Biochemist: The target is the Ragulator complex protein LAMTOR5: MEATLEQHLEDTMKNPSIVGVLCTDSQGLNLGCRGTLSDEHAGVISVLAQQAAKLTSDPTDIPVVCLESDNGNIMIQKHDGITVAVHKMA

The starting nanobody, numbered sequentially along its chain, is: EVQLVESGGGLVQPGGSLRLSCAASGGIGGASLMGWFRQAPGKEREFVAAILVSLSARAYADSVKGRFTISADNSKNTAYLQMNSLKPEDTAVYYCAKLKSYNNWDWGQGTLVTVSS

A model of the two together, with the target as the first chain:
């Protein structure tokens, strides 16, 4: 059976430090989310990942955008046209 | 229609501090992303800082991390950029921005920051 995006989201949320997850395509379409990250965040997360990719000085590095907050960090990374954001408590 | 009005720019000596303000007529609540960008003479506009207001989650360009702080006050519809330990290379026109939709930003008019002895 082919692993689904929904299964991947469920697996990610099994980590007790992870309180939110969201995946978007390159146009900012919400492909799926859990927890603290919801449909309203999809566009902004996609844009942040795209801007970070433009600013990397090493094209072989996959840039990670980290939004820091008192309630943990949101880590955003773009891979093969898919952007993944993970909200992780300390 | 959203209008963004920056203030607080000026001339400051190296090592000094300035606080930029951005008043947003359309509000800054919810999942709004507010940001600051800058453009130095002869260079492309570059990202400085952003805040995802609903989660109070912040990002900074590496060149300003530890020196600049972005914040927002929803009750005043205003975003701020506190700039400390300023360097001559921070000289630029600073623009406030609000993300409207995918890759579509509202921009302010810009405020000039000059760091020079």

Structural biologist: Every structure and binding outcome here is computed, not measured.

Biochemist: The first step is A31T, in CDR1. What happens?

Structural biologist: It is predicted to bind worse. The binder's Ala31 rests against the target's Glu40, and with threonine there is no reliable pose. A branched side chain may crowd that spot. The starting design remains the incumbent, the best so far.

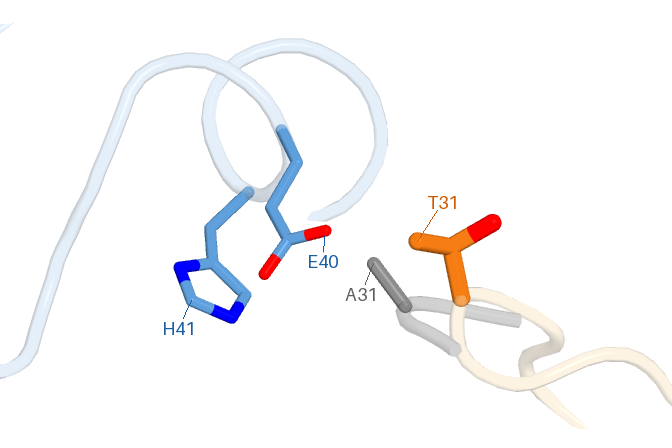
A31T near the target's Glu40 and His41, with the old side chain gray, the new one orange and target residues blue. In every panel, a dashed line is a polar contact in that particular model; the description keeps to bonds found in a majority of the models.

Biochemist: What about L52Q, in CDR2?

Structural biologist: Predicted affinity decreases. The binder's Leu52 lies against Val44 on a target helix, and the glutamine variant finds no convincing placement. A polar amide is probably a poor partner for that greasy surface.

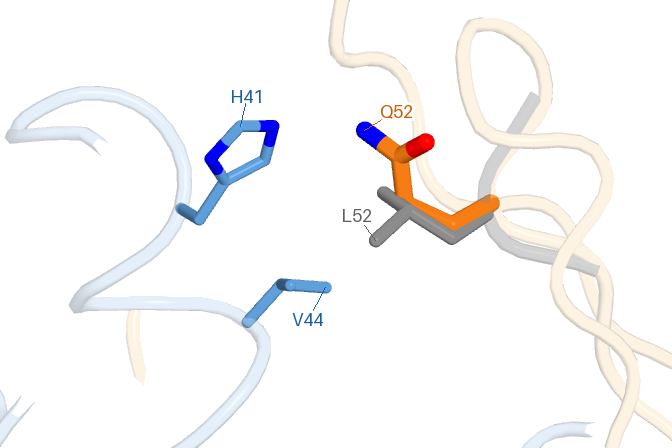
L52Q overlaid on the earlier pose, with the target's His41 and Val44.

Biochemist: And A31F + A57F + A59D + Y102R?

Structural biologist: The set is predicted to bind worse. It enlarges two alanines that touch the target's Glu40 and Leu67, and puts a charge near target Cys66. It also removes CDR3's Tyr102, which hydrogen-bonds to the target's Gln50 and Ser26 backbone. The pose becomes uncertain, and any of these could be responsible.

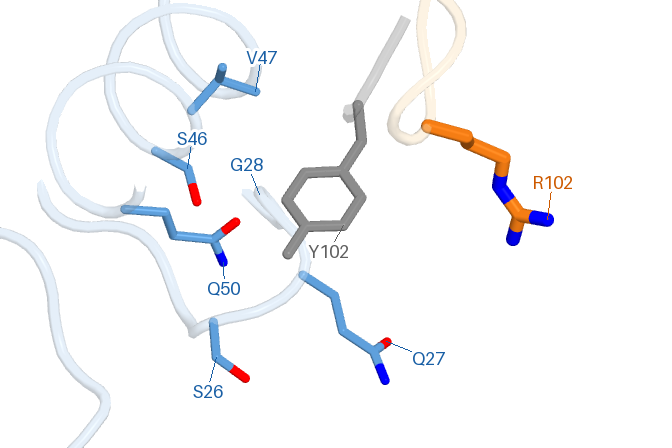
Y102R overlaid on the earlier pose, with the target's Ser26, Gln27, Val47 and Gln50.

Biochemist: How does A31Y fare alone?

Structural biologist: Predicted affinity falls. Alanine's contact with the target's Glu40 gives way to an unsettled complex. As with threonine, I infer that there is little room here.

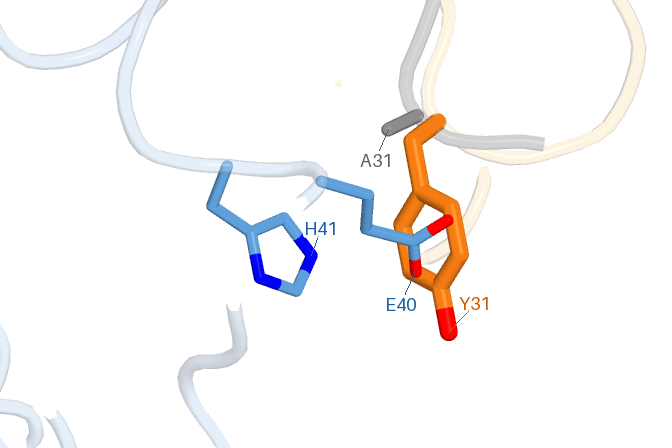
A31Y overlaid on the earlier pose, with the target's Glu40 and His41.

Biochemist: Next is A50W + R58S, both in CDR2.

Structural biologist: That pair is predicted to bind worse. The binder's Ala50 has no steady partner, while its Arg58 forms a backbone hydrogen bond with Glu68 on a target strand. Serine could make the same bond, so the old contacts don't explain why no dependable pose emerges.

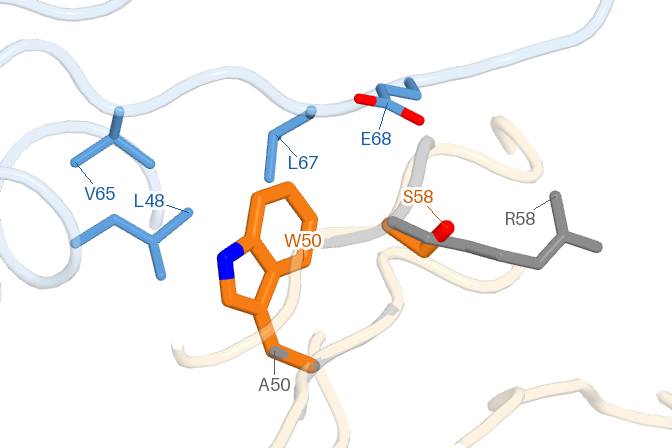
A50W + R58S overlaid on the earlier pose, with the target's Leu48, Val65, Leu67 and Glu68.

Biochemist: What does L33M + L52Y + S56N + L99W do?

Structural biologist: It lowers predicted affinity. The three binder leucines, one from each CDR, together cover the target's Val44, Val47 and Leu48, while Ser56 only grazes the target. Longer or bulkier replacements may not fit against that helix, but the variant has no clear pose to show it.

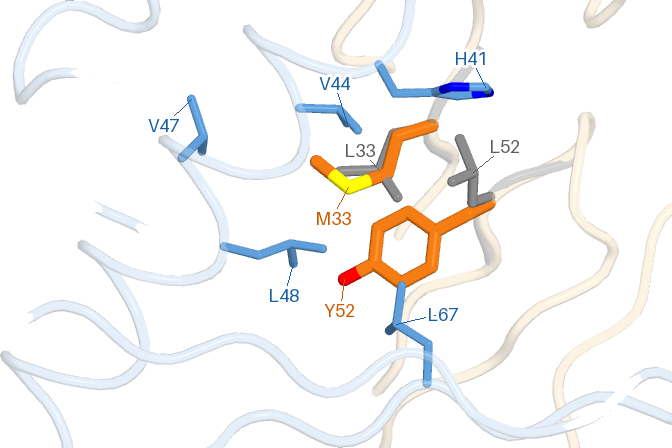
L52Y + L33M overlaid on the earlier pose, with the target's Val44, Val47, Leu48 and Leu67.

Biochemist: And L55V + A57D + Y102H + N103H?

Structural biologist: This variant is predicted to bind worse, and cannot be placed with confidence. It shortens the leucine touching the target's His41, puts a charge beside target Leu67, and changes two CDR3 residues near target Val47. Burying aspartate against leucine would be costly, though its effect isn't isolated.

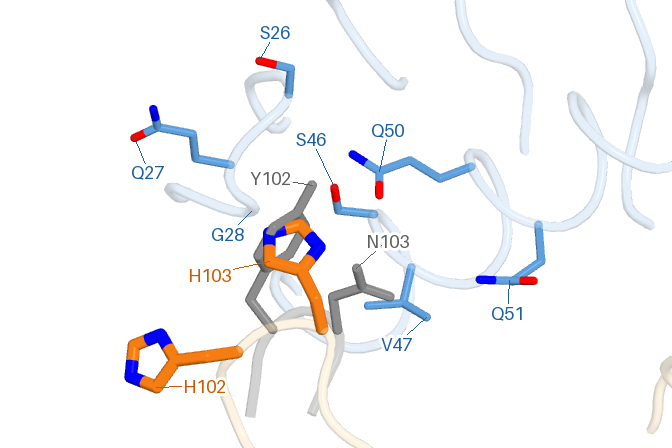
Y102H + N103H overlaid on the earlier pose, with the target's Gln27, Val47, Gln50 and Gln51.

Biochemist: What comes of R58P + Y102G?

Structural biologist: Predicted affinity decreases. Proline lacks the amide hydrogen that may be needed for backbone pairing with the target's Glu68, and glycine gives up the tyrosine's ring and hydroxyl. Either could explain the loss of a defined pose. The starting design is still the incumbent.

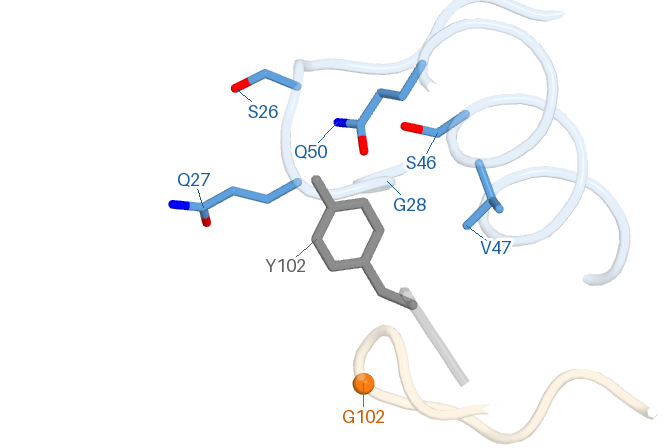
Y102G overlaid on the earlier pose, with the target's Ser26, Gln27, Val47 and Gln50.

Biochemist: Now A50W + K100D.

Structural biologist: It is predicted to bind better and becomes the incumbent. Where alanine had no lasting contact, the binder's Trp50 lays its broad ring against the target's helical Leu48 and Gln51. Position 100, in CDR3, has no steady partner before or after, and the binder's Tyr102 loses touch with target Val47. The ring is the visible gain, but A50W lost alongside R58S, so Asp100 may matter too.

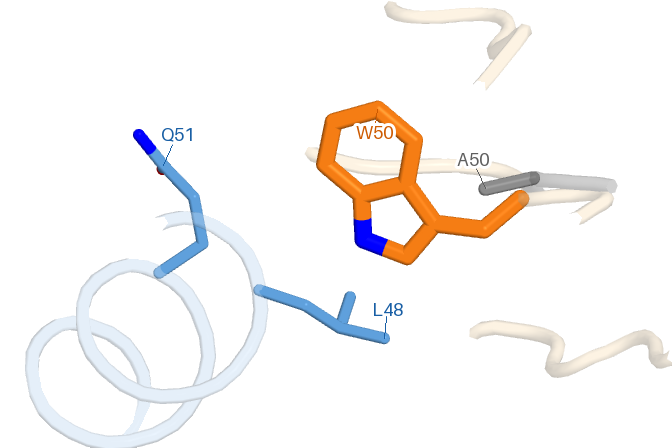
A50W with the target's Leu48 and Gln51.

Biochemist: From there, what about A31S + M34I + W50A + D100K?

Structural biologist: Predicted affinity drops sharply, and no trustworthy pose remains. This undoes both swaps just adopted, taking the ring off the target's Leu48 and Gln51. It also alters the binder's Ala31, now touching target Glu40 and His41, and Met34, which has no steady contact. The reversal is a plausible cause.

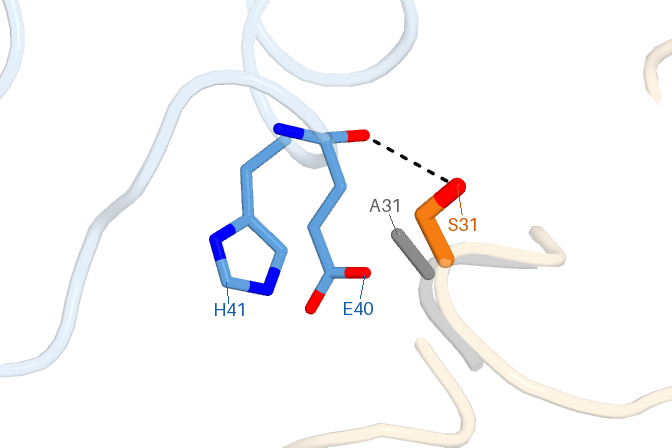
A31S with the target's Glu40 and His41.

Biochemist: And R58S + S101K?

Structural biologist: Predicted affinity is about the same, so the incumbent stays. The binder's Ser58 keeps the hydrogen bond to the target's Glu68, as suits a bond between backbones. Neither serine nor lysine at CDR3 position 101 finds a regular partner.

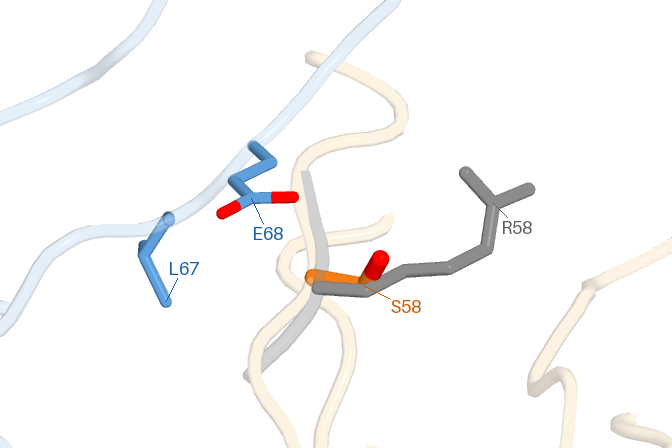
R58S with the target's Leu67 and Glu68.

Biochemist: What does S56D do in CDR2?

Structural biologist: It leaves predicted affinity essentially unchanged and isn't kept. The serine only brushes the target's Glu68 and Ser69, and the aspartate comes near the like charge of target Asp70. Water may soften the repulsion at this edge of the interface.

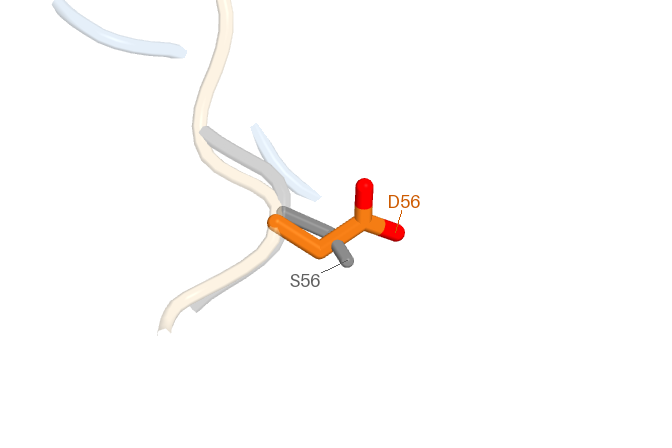
A close-up of S56D, with no target residue near enough to be drawn.

Biochemist: How about S54Y + R58F?

Structural biologist: That is predicted to bind much worse. The binder's Ser54, in CDR2, hydrogen-bonds to the target's His41, and Arg58 pairs with target Glu68. With aromatic rings at both positions, the placement becomes unreliable. Lost bonding or crowding could be responsible, at either site.

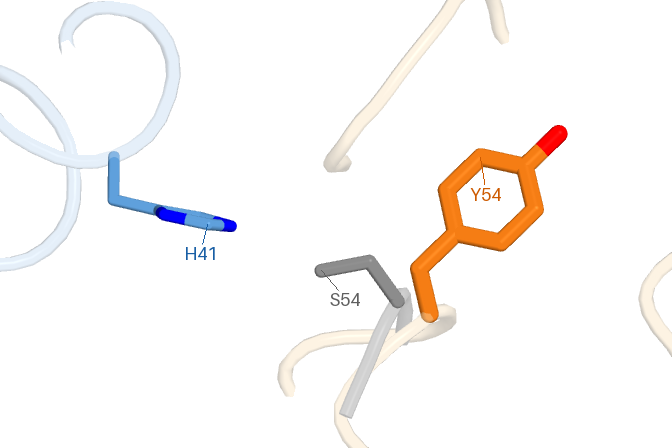
S54Y overlaid on the earlier pose, with the target's His41.

Biochemist: And L52S alone?

Structural biologist: Predicted affinity decreases greatly. In this incumbent, the binder's Leu52 sits against Leu67 on the target strand, and the serine variant has no settled pose. Together with the glutamine result, this suggests the position needs a nonpolar side chain.

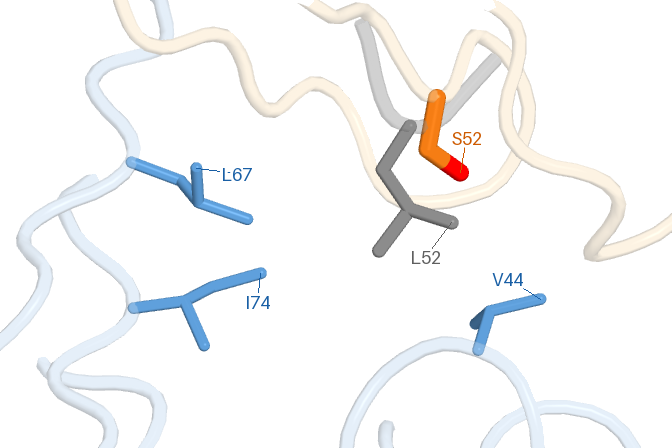
L52S overlaid on the earlier pose, with the target's Val44, Leu67 and Ile74.

Biochemist: Next is W50A + L55F + D100K + N104V.

Structural biologist: The combination is predicted to bind far worse, with no credible pose. It again removes Trp50 and Asp100, and it enlarges the binder's Leu55, which now touches the target's Ile74. The binder's Asn104 has no steady contact to lose. Both variants that undo that pair suffer badly, though each carries other swaps.

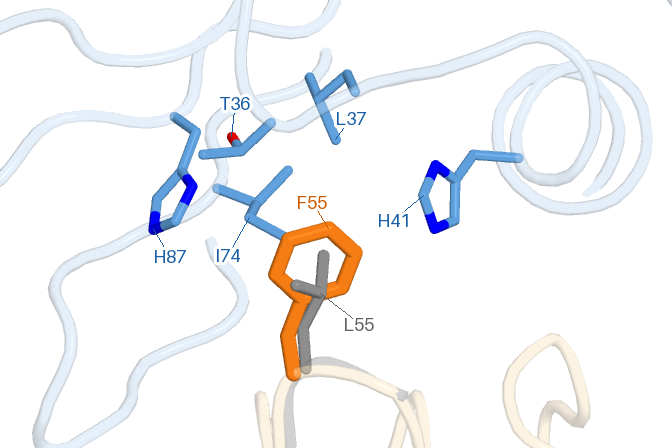
L55F with the target's Leu37, His41 and Ile74.

Biochemist: What about L52I + R58S + L99I + S101K?

Structural biologist: Predicted affinity increases, and all four swaps enter the new incumbent. Ile52 keeps the contact with the target's Leu67 and adds Leu48, bridging strand and helix. Ser58 retains its backbone bond, Lys101 meets target Gly43, and Ile99 only skims target Val47, which leucine covered. The binder's Trp50 also gains target Ala52, and its Leu55 gains target Leu37. Since R58S + S101K made little difference on their own, I suspect the isoleucines, though neither is tested singly.

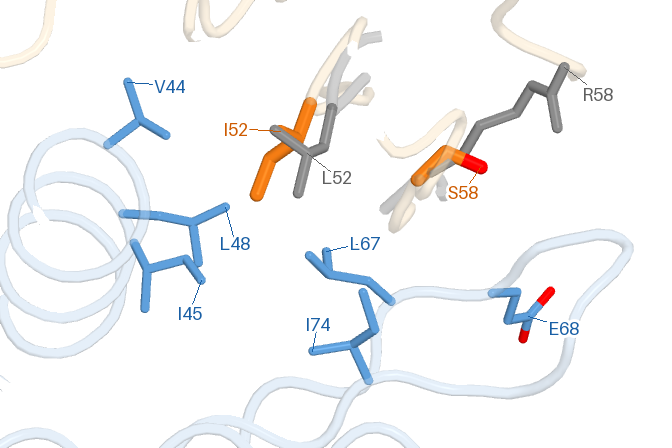
L52I + R58S with the target's Leu48, Leu67 and Glu68.

Biochemist: And L33I, in CDR1?

Structural biologist: It is predicted to bind better and is carried forward. Leucine touches the target's Leu48, while isoleucine reaches both Val44 and Leu48, a helical turn apart. The two side chains are equally large and similarly greasy, so the gain probably comes from shape.

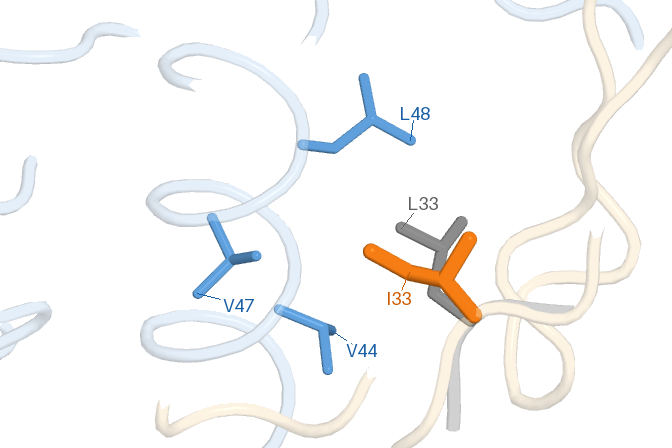
L33I with the target's Val44, Val47 and Leu48.

Biochemist: What happens with W50I + L55T + S58M + A59L?

Structural biologist: Predicted affinity falls steeply, and the pose is no longer well defined. The binder's Trp50 now spans the target's Leu48, Gln51, Ala52 and Leu55, while the binder's own Leu55 touches target Leu37, His41 and Ile74. Smaller replacements probably cover less of both patches. Positions 58 and 59, beside the target strand, grow at the same time, so the cause can't be assigned.

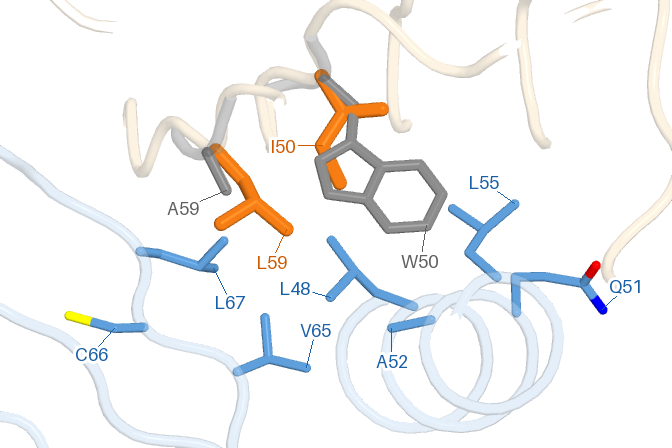
W50I + A59L overlaid on the earlier pose, with the target's Leu48, Gln51, Ala52, Leu55 and Leu67.

Biochemist: Which design is best overall?

Structural biologist: The one carrying L33I + A50W + L52I + R58S + L99I + K100D + S101K. It is predicted to bind far better than the start, although its modelled interface is only moderately confident.

Its sequence is: EVQLVESGGGLVQPGGSLRLSCAASGGIGGASIMGWFRQAPGKEREFVAWIIVSLSASAYADSVKGRFTISADNSKNTAYLQMNSLKPEDTAVYYCAKIDKYNNWDWGQGTLVTVSS

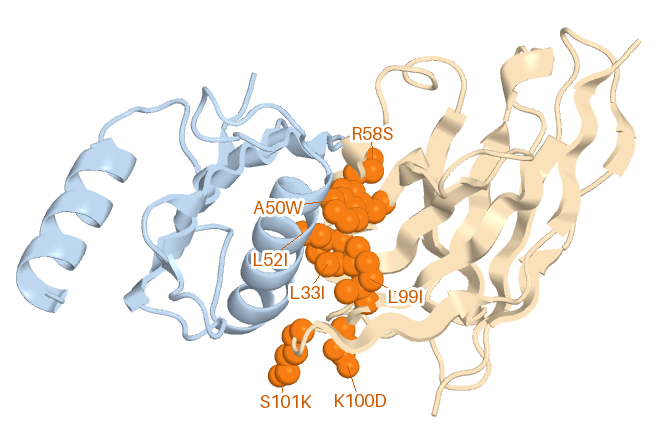
The whole final complex, with the target pale blue, the binder pale orange and side chains that differ from the start as orange spheres.

Biochemist: So what does this target want from a binder?

Structural biologist: The predictions favor nonpolar cover over its helical face, from Val44 to Leu55, and over the neighboring Leu67 and Ile74. On the binder, that means isoleucine at 33 and 52, leucine at 55, and tryptophan at 50 accompanied by Asp100, with Ala57 and the framework's Phe47 filling out the patch. Position 58 supplies a backbone bond to the target's Glu68, for which serine is enough. From CDR3, Asn103 touches target Val47 and hydrogen-bonds to target Gln51, against which Trp105 also rests.

The predictions disfavor polar side chains at binder position 52 and, at least in the starting design, threonine or tyrosine in place of Ala31. Less certainly, since those swaps come in groups, they argue against shrinking the binder's Trp50 or Leu55, and against proline at 58.